# Refining a nanobody against nuclear RNA export factor 3

The target is the NTF2 domain of human nuclear RNA export factor 3.

Target sequence: LVLQFLQQYYLIYDSGDRQGLLSAYHDEACFSLSIPFNPEDSAPSSFCKFFKDSRNIKILKDPYLRGELLKHTKLDIVDSLSALPKTQHDLSSFLVDMWYQTEWMLCFSVNGVFKEVEGQSQGSVLAFTRTFIATPGSSSSLCIVNDKLFV

Starting nanobody, numbered sequentially along its chain: EVQLVESGGGLVQPGGSLRLSCAASGFSISIYFMSWVRQAPGKGLEWIGRIETDGSINYNPSLKSLVTISRDNSKNTLYLQMNSLRAEDTATYYCARSSPFNFDPRSRDYDYWGQGTTVTVSS

Computed backbone of the complex, before any changes:
């Protein structure tokens, strides 16, 4: 179930065309990106330029701005994901923790690594944590309601 | 902007063969599930088969020996090869797109359809 969903999700995510991910998201889904590292202290990566888009609460103190950095609607979410660097995820590295499950809601986190596949940082391996809240669809599909990506 | 255009239909004699094409535009067929469906005159829709993003194919068991689904991702085109055609294969043939996250092969939840191409099997 969850593993089949993740395999398909990252096959499309890493394909270079993330528009197929529209089908994975609820119309009213929310997405946020958090970068917990200070770019000045980190090794170079293509994610450093997205630090200003981060909703890391240690840095972002303005509640109104925190609301504005949240991406909502599946169109805005997929547009935001499509703007992120191209990746190759290592699915064998994934550690999946399902911390809440009912017939109507699944909450799970994925810890793993991916490789940057373009630019000066090509070949670099980055760790990520991603937390999904999803609901089962009517045809055995999963539908993401909330997606929090930590890089 | 999403369009599916079927072609290759026509009149064919019993025992003959025909290859149908479905040209897709506005999206990449490689990241969606693509299906063939047919409708005989006065009948309901009959699912033929589905090709998935990894290239695996699910067929309607009653039609599996008669049909072959394939695709050419570089041409963004889906194909249906039909062999040993019979009068009961006379139908309008449609291609259809569905979510790559719909893992139930029995689901008929398609978001885009072509206009269809008509195949007539008659002596």
């Amino acid at each position: 179930l969850v593993l089949q969903f993740l395999q398909q999700y990252y096959l499309i995510y890493d394909s270079g065309d993330r528009q197929g991910l529209l089908s994975a998201y609820h119309d009213e889904a929310c997405f946020s990106l958090s970068i917990p590292f200070n770019p000045e202290d980190s090794a170079p990566s293509s994610f450093c330029k997205f630090f200003k888009d981060s909703r890391n609460i240690k840095i972002l103190k303005d509640p109104y701005l925190r609301g504005e950095l949240l991406k909502h609607t599946k169109l805005d979410i997929v547009d935001s994901l499509s703007a992120l660097p191209k990746t190759q995820h290592d699915l064998s590295s994934f550690l999946v923790d399902m911390w809440y499950q009912t017939e109507w809601m699944l909450c799970f986190s994925v810890n793993g690594v991916f490789k940057e596949v373009e630019g000066q940082s090509q070949g670099s391996v980055l760790a990520f944590t991603r937390t999904f809240i999803a609901t089962p669809g009517s045809s055995s599909s999963l539908c993401i309601v909330n997606d929090k990506l930590f890089v | 902007e999403v369009q599916l255009v079927e072609s290759g239909g026509g009149l064919v004699q019993p025992g003959g063969s025909l290859r149908l094409s479905c040209a897709a535009s506005g999206f990449s067929i490689s990241i969606y599930f693509m299906s063939w469906v047919r409708q005989a005159p006065g009948k309901g829709l009959e699912w033929i088969g589905r090709i998935e993003t990894d290239g695996s194919i699910n067929y309607n068991p009653s039609l599996k020996s008669l049909v072959t689904i394939s695709r050419d991702n570089s041409k963004n085109t889906l194909y249906l090869q039909m062999n040993s055609l019979r009068a009961e294969d006379t139908a309008t043939y449609y291609c259809a797109r569905s979510s790559p996250f719909n893992f139930d092969p029995r689901s008929r939840d398609y978001d885009y359809w072509g206009q269809g191409t008509t195949v007539t099997v008659s002596s």

Every structure and binding effect described here comes from a computer model rather than a measurement.

## The CDR loops along the target's helices

The first mutant changes nanobody Tyr32 to Leu, Pro100 to Asn and Phe103 to Asn, and is a far poorer predicted binder than the starting design. Originally, Tyr32 rests on target Gly20, Pro100 on target Ile12, and Phe103 on target Gln4, Phe5 and Gln8. The mutant cannot be placed reliably, plausibly because polar asparagines substitute badly for two nonpolar rings. The starting design remains the current lead.

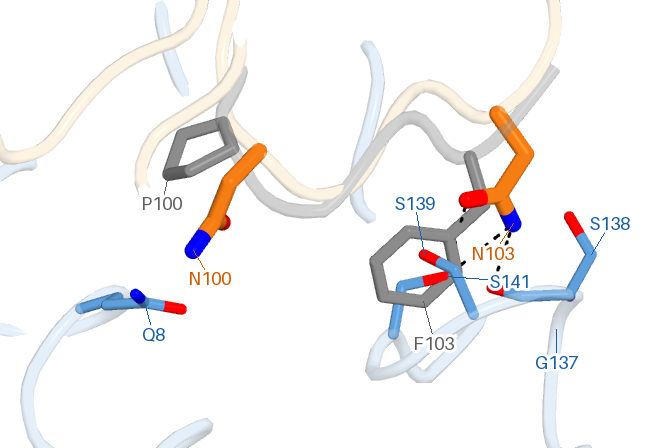
Phe103 to Asn and Pro100 to Asn near target Gln8 and Ser139, with the old binder overlaid on the new pose, old side chains gray, new ones orange and target residues blue. These views use one predicted model apiece and draw its polar contacts as dashes; the description keeps to bonds found in a majority of the models.

Replacing Ile31 with Asn and Asp104 with His gives a better predicted binder. Ile31 only leans on target Asp17 and Gly20, whereas Asn31 keeps the glycine contact and hydrogen-bonds to the aspartate, a natural partner for an amide. His104 makes little contact itself, but nearby Asn102 now meets target Ser141, and Phe103 forms a backbone-to-backbone hydrogen bond with target Ser140. Either replacement could be responsible, and both enter the current lead.

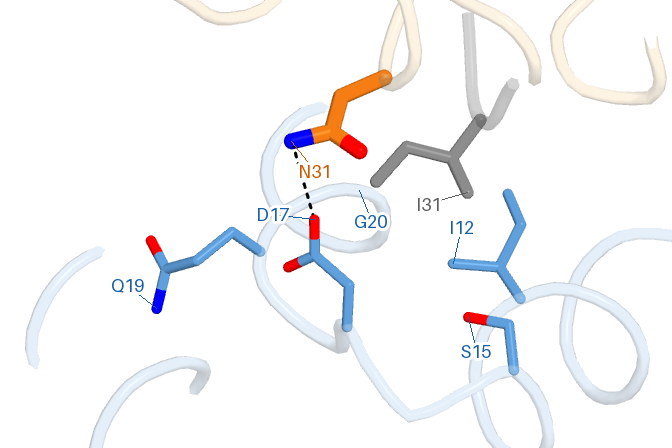
Ile31 to Asn, beside target Ser15, Asp17 and Gly20.

With Thr53 to Val and His104 to Asp, the next mutant underperforms the current lead in silico. Valine lacks the hydroxyl that bonds Thr53 to target Gln8, and instead lies against target Gln8, Leu11 and Ile12. Asp104 pairs its backbone with that of target Ser139. Meanwhile Phe101 loses target Leu21 and Asn102 loses target Ser141, which may outweigh the gains.

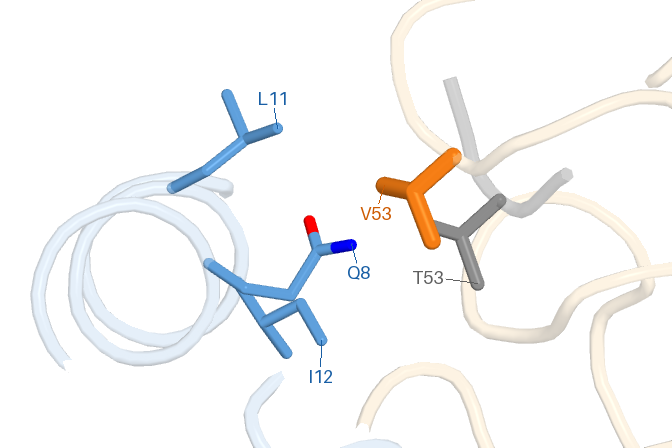
Thr53 to Val, with target Gln8, Leu11 and Ile12.

Asn31 to Ile, Ile57 to Thr and Arg108 to Met are together computed to be unfavorable. Isoleucine still reaches target Asp17, but its side chain cannot hydrogen-bond, and Phe103 also loses its backbone bond to target Ser140. Binder positions 57 and 108 have little or no contact before or after, so the lost bonds are the likelier cause.

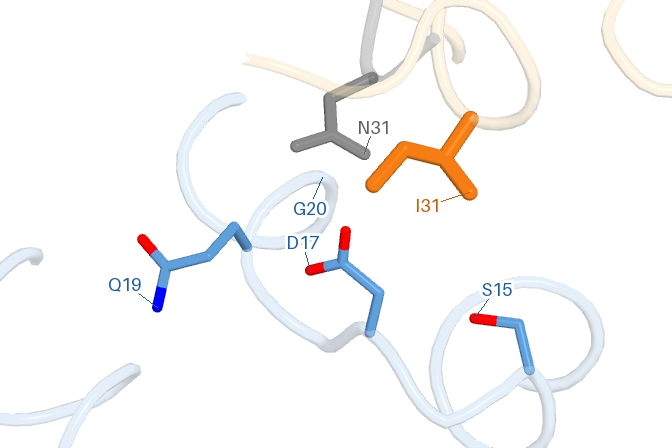
Asn31 to Ile, facing target Asp17, Gln19 and Gly20.

A mutant carrying Phe33 to Glu and Asn102 to Ser is predicted to bind far more weakly. Phe33 only grazes target Gln8, and Glu33 finds no steady partner. Ser102 trades the asparagine's packing on target Ser139 and Ser141 for a hydrogen bond to the Ser139 backbone. Hydrogen bonds from Asn31 to target Asp17 and from Pro100 to target Gln8 also disappear, suggesting a disturbance across both loops.

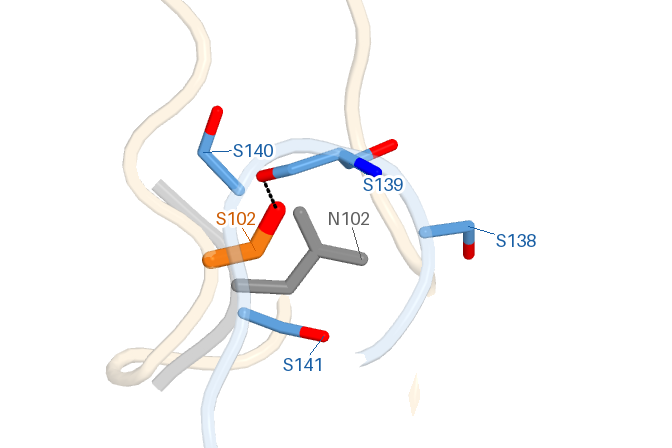
Asn102 to Ser, alongside target Ser138 through Ser141.

Changing Thr53 to Tyr and Phe101 to Thr is computed to be highly unfavorable. In the current lead, Phe101 nestles among target Phe5, Gln8, Tyr9, Ile12, Leu21, Ser23 and Ala24. A small, polar threonine probably cannot fill this largely hydrophobic pocket, though a bulky Tyr53 beside target Gln8 may also interfere. The modelled pose is too uncertain to separate these explanations.

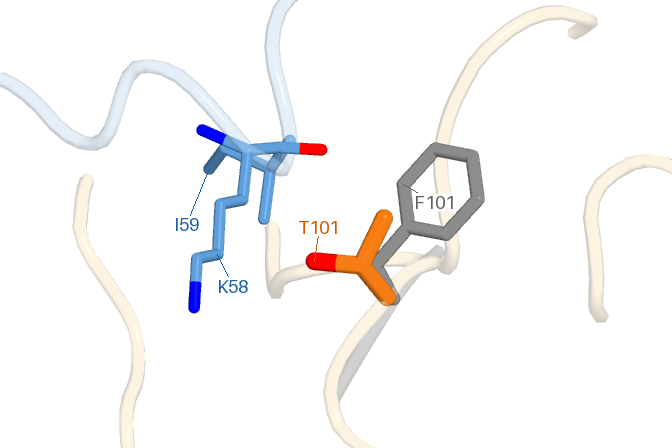
Phe101 to Thr near target Lys58 and Ile59, with the old binder superimposed on the new pose.

## The rim of the interface

Tyr32 to Leu with Arg108 to Tyr makes a much poorer predicted binder. The original residues only skim the target, and their replacements do no more, so their own contacts explain little. The effect may be indirect: Asn102 leaves target Ser141, and the Phe103 backbone bond slips from target Ser140 to Ser139.

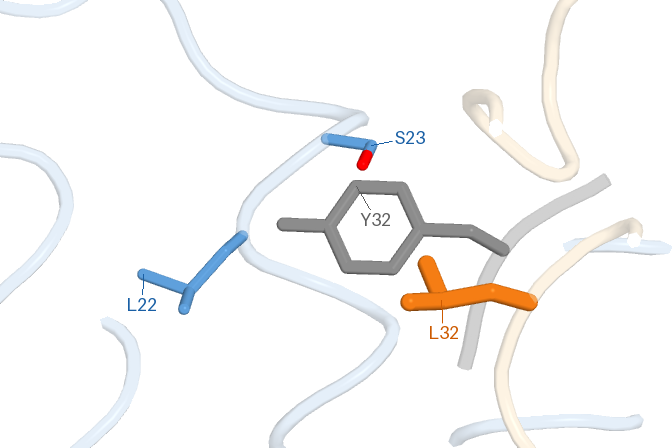
Tyr32 to Leu, next to target Leu22 and Ser23.

The combination of Tyr32 to Trp, Ile57 to Thr and His104 to Asp underperforms in silico. The larger Trp32 reaches target Gly20 and Asp104 bonds to the backbone of target Ser139, while Thr57 stays out of contact. However, Asn31 swaps its bond to the target Asp17 side chain for bonds to that residue's backbone and target Ser15, and Asn102 loses target Ser141. The new contacts apparently do not repay those displaced.

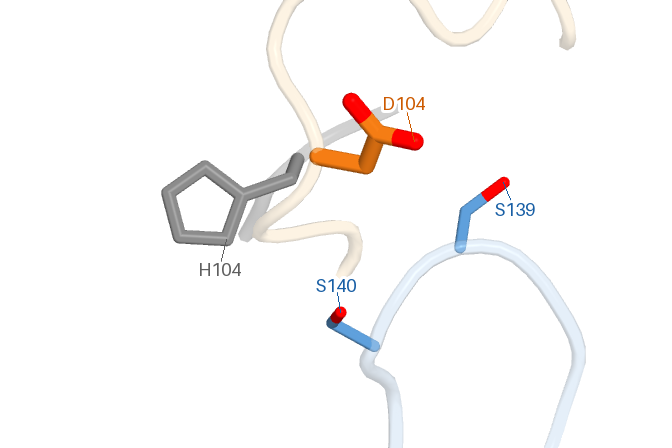
His104 to Asp, with target Ser139 and Ser140.

Pairing Thr53 to Val with Asp111 to Glu yields a slightly better predicted binder. Val53 gives up the hydrogen bond to target Gln8 for nonpolar contact with target Ile12. The longer Glu111 just reaches target Ser23, and Pro100 settles against target Gln8 and Ser23. Since Val53 also appears in an earlier, poorer mutant, its value may depend on its companions. Both replacements join the current lead.

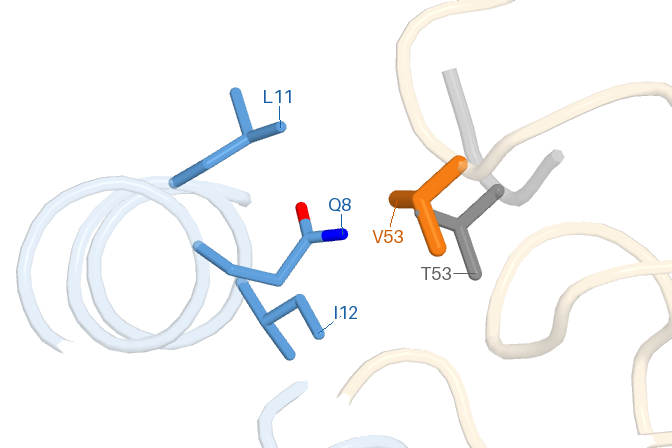
Thr53 to Val, near target Gln8, Leu11 and Ile12.

## CDR1, CDR3 and the target's serine loop

Asn31 to Val, His104 to Asp and Arg108 to Leu produce a mutant predicted to bind more weakly. Val31 touches target Ile12 but forfeits the bond to target Asp17, and Leu108 gives up only a faint contact. Position 104 shifts from target Ser140 to the Ser139 backbone, while Asn102 loses target Ser141 and Phe103 loses its bond to target Ser140. This realignment along the serine loop may be costly.

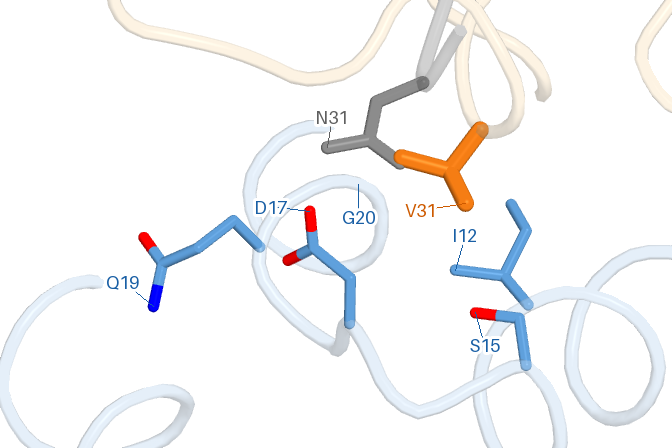
Asn31 to Val, among target Ile12, Asp17 and Gly20.

When Phe103 goes to Val and His104 to Ser, the design underperforms by a wide margin in silico. Phe103 spans target Leu1, Gln4, Phe5, Gln8 and Ser140, whereas Val103 reaches only Gln4. Ser104 has no lasting contact. Losing the ring that bridges helix and serine loop is the probable cause, although this pair does not isolate it.

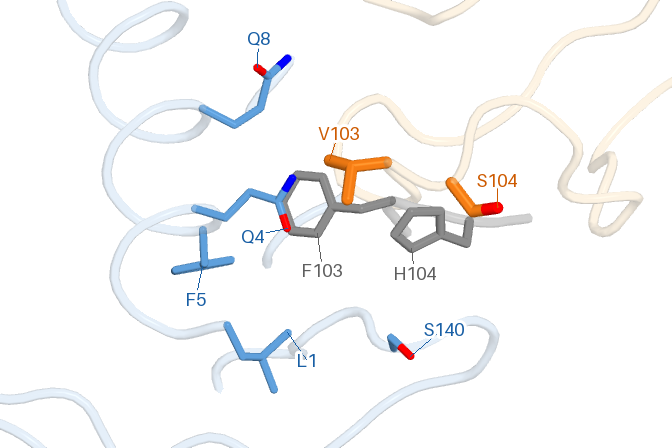
Phe103 to Val and His104 to Ser, with target Leu1, Gln4, Phe5, Gln8 and Ser140.

Ser99 to Pro, Pro100 to Leu and Glu111 to Trp are jointly computed to be very unfavorable. In the current lead, Pro100 hydrogen-bonds through its backbone to target Gln8 and fits against target Ile12 and Ser23, while the other two residues merely brush Ser23. No dependable pose emerges for the mutant. Because proline restricts the backbone, moving it may reshape the loop that presents Phe101.

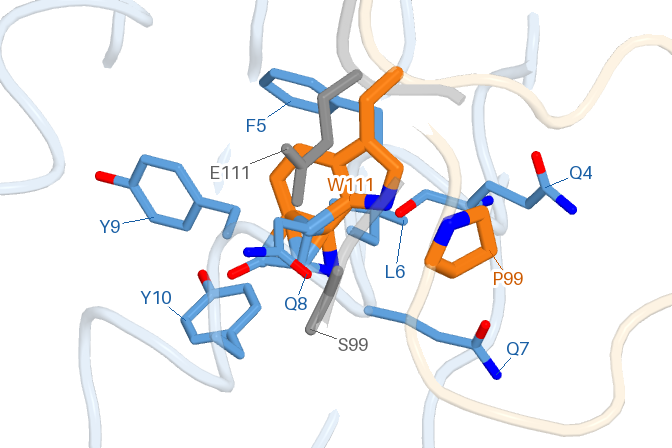
Glu111 to Trp and Ser99 to Pro near target Gln4 through Tyr10, with the old binder overlaid on the new pose.

The mutant with just Asn31 to Val and His104 to Asp is a poorer predicted binder. Val31 lies against target Ile12, Asp17 and Gly20 without a hydrogen bond. Asp104 again pairs with the target Ser139 backbone, as Asn102 loses target Ser141 and Phe103 its bond to target Ser140. This pattern therefore arises even with Arg108 left in place.

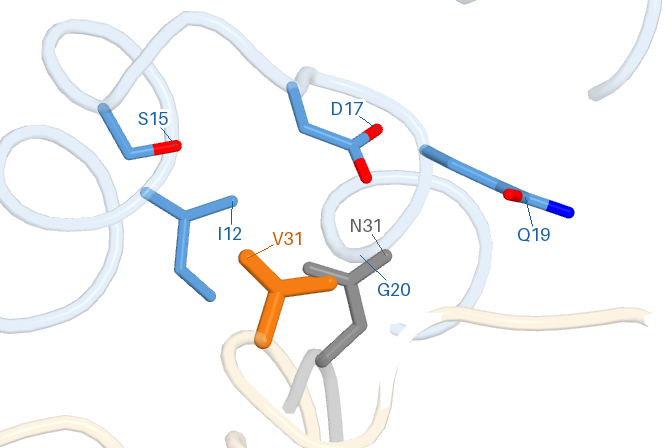
Asn31 to Val, beside target Ile12, Asp17 and Gly20.

Combining Asn31 to Val, Ser99 to Asn and His104 to Asp gives a mutant that slightly outperforms the current lead in silico. The Val31 backbone now bonds to target Gln8, as Pro100 gives up its own bond there. Asp104 hydrogen-bonds to target Ser139 without the earlier backbone pairing, and Glu111 bonds to target Ser23.

Only Asn99 distinguishes this mutant from the previous one, so it accounts for the recovery in this setting. Like serine, it hardly touches target Ser23, which suggests that it acts through loop shape. All three replacements are carried forward.

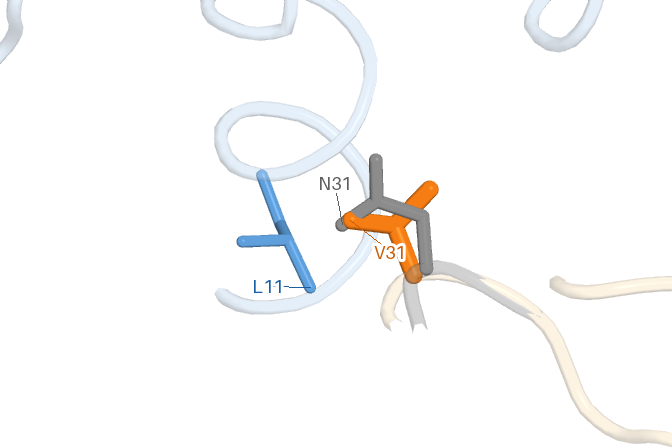
Asn31 to Val near target Leu11, with the old binder superimposed on the new pose.

## The aromatic core and its neighbors

With Phe101 to Leu and Glu111 to Thr, the nanobody is predicted to bind much more weakly. Leu101 keeps a backbone bond to target Leu142 and still meets target Phe5, Gln8 and Ala24, but no longer reaches Tyr9, Ile12, Leu21 or Ser23. The shorter Thr111 loses the hydrogen bond to target Ser23. Both may matter, but hydrophobicity alone seems insufficient at position 101.

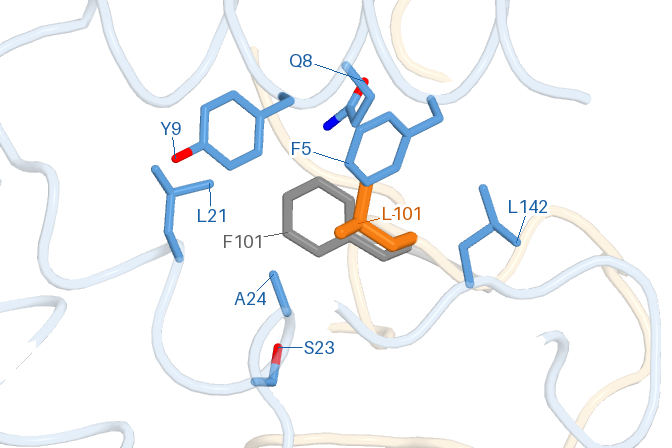
Phe101 to Leu, surrounded by target Phe5, Tyr9, Leu21, Ala24 and Leu142.

Val31 to Trp, Asn102 to Tyr and Glu111 to Ser make a far poorer predicted binder. The outgoing residues engage target Gln8 and Leu11, Ser141, and Ser23, respectively. Large aromatics may crowd sites that suit smaller residues, but without a trustworthy pose this remains conjecture.

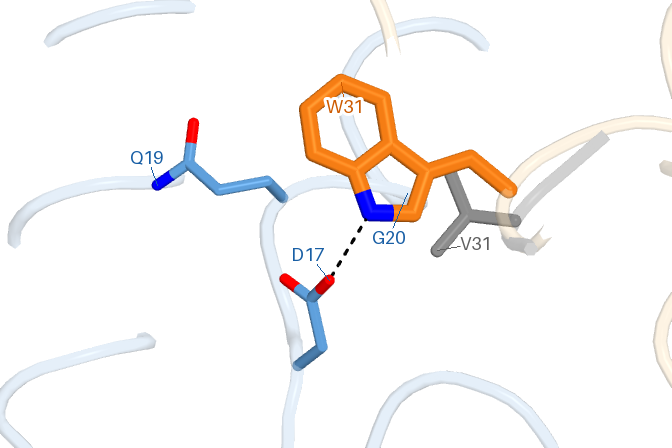
Val31 to Trp near target Asp17, Gln19 and Gly20, with the old binder overlaid on the new pose.

The set Ser28 to Thr, Tyr32 to Ala and Asp104 to Gly is computed to be strongly unfavorable. Thr28 gains a hydrogen bond to target Asp17, but Ala32 cannot cover target Ile12 and Gly20 as tyrosine does. Gly104 pairs with the target Ser139 backbone, and Val31 loses its bond to target Gln8. A new bond at the edge seems poor compensation for these changes.

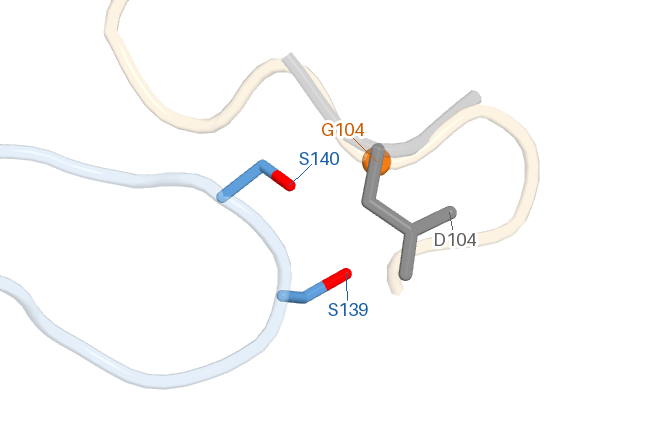
Asp104 to Gly, beside target Ser139 and Ser140.

Replacing Phe33 with Thr and Phe103 with Trp gives a mutant that underperforms in silico. Trp103 preserves the backbone bond to target Ser140 and much of the packing, gaining target Ser141 but losing Gln8. Thr33 drops a marginal contact with target Gln8, and Phe101 loses target Leu21. The larger ring may unsettle its neighbors, though Thr33 could contribute too.

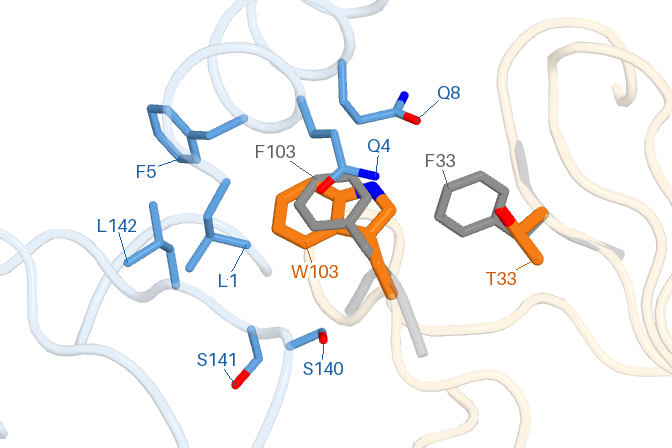
Phe103 to Trp and Phe33 to Thr, with target Leu1, Gln4, Phe5, Gln8 and Ser140.

## The interface as a whole

The best design overall is the current lead, a far better predicted binder than the starting nanobody, with a confidently modelled interface. Its net replacements are Ile31 to Val, Thr53 to Val, Ser99 to Asn and Asp111 to Glu, with position 104 back at Asp.

Final sequence: EVQLVESGGGLVQPGGSLRLSCAASGFSISVYFMSWVRQAPGKGLEWIGRIEVDGSINYNPSLKSLVTISRDNSKNTLYLQMNSLRAEDTATYYCARSNPFNFDPRSRDYEYWGQGTTVTVSS

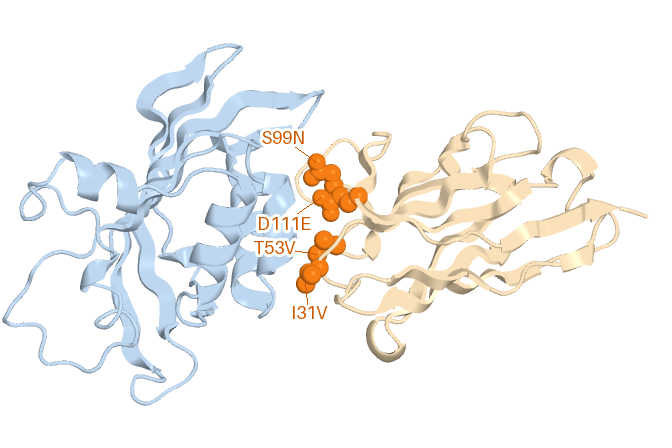
The final complex, with the target pale blue, the binder pale orange and side chains that differ from the start shown as orange spheres.

The predictions favor a binder anchored by two CDR3 phenylalanines. Phe101 fills the pocket lined by target Phe5, Tyr9, Ile12 and Leu21, while Phe103 links the Gln4–Gln8 helix to the Ser140 backbone. Pro100 supplies compact packing beside them, and Asn102 rests on target Ser141, a contact that many poorer mutants lose.

Around this core, the predictions favor valines at binder positions 31 and 53 against target Leu11, Tyr32 over target Ile12 and Gly20, and acidic Asp104 and Glu111 hydrogen-bonding to target Ser139 and Ser23. These preferences depend on context: Val31 with Asp104 is favored only alongside Asn99, and otherwise Asn31 with His104 fares better.

Although they come from combined replacements, the predictions argue against shrinking the aromatics at binder positions 32, 101 and 103, replacing Pro100, or gaining a backbone bond to target Ser139 at the expense of contacts with target Ser140 and Ser141.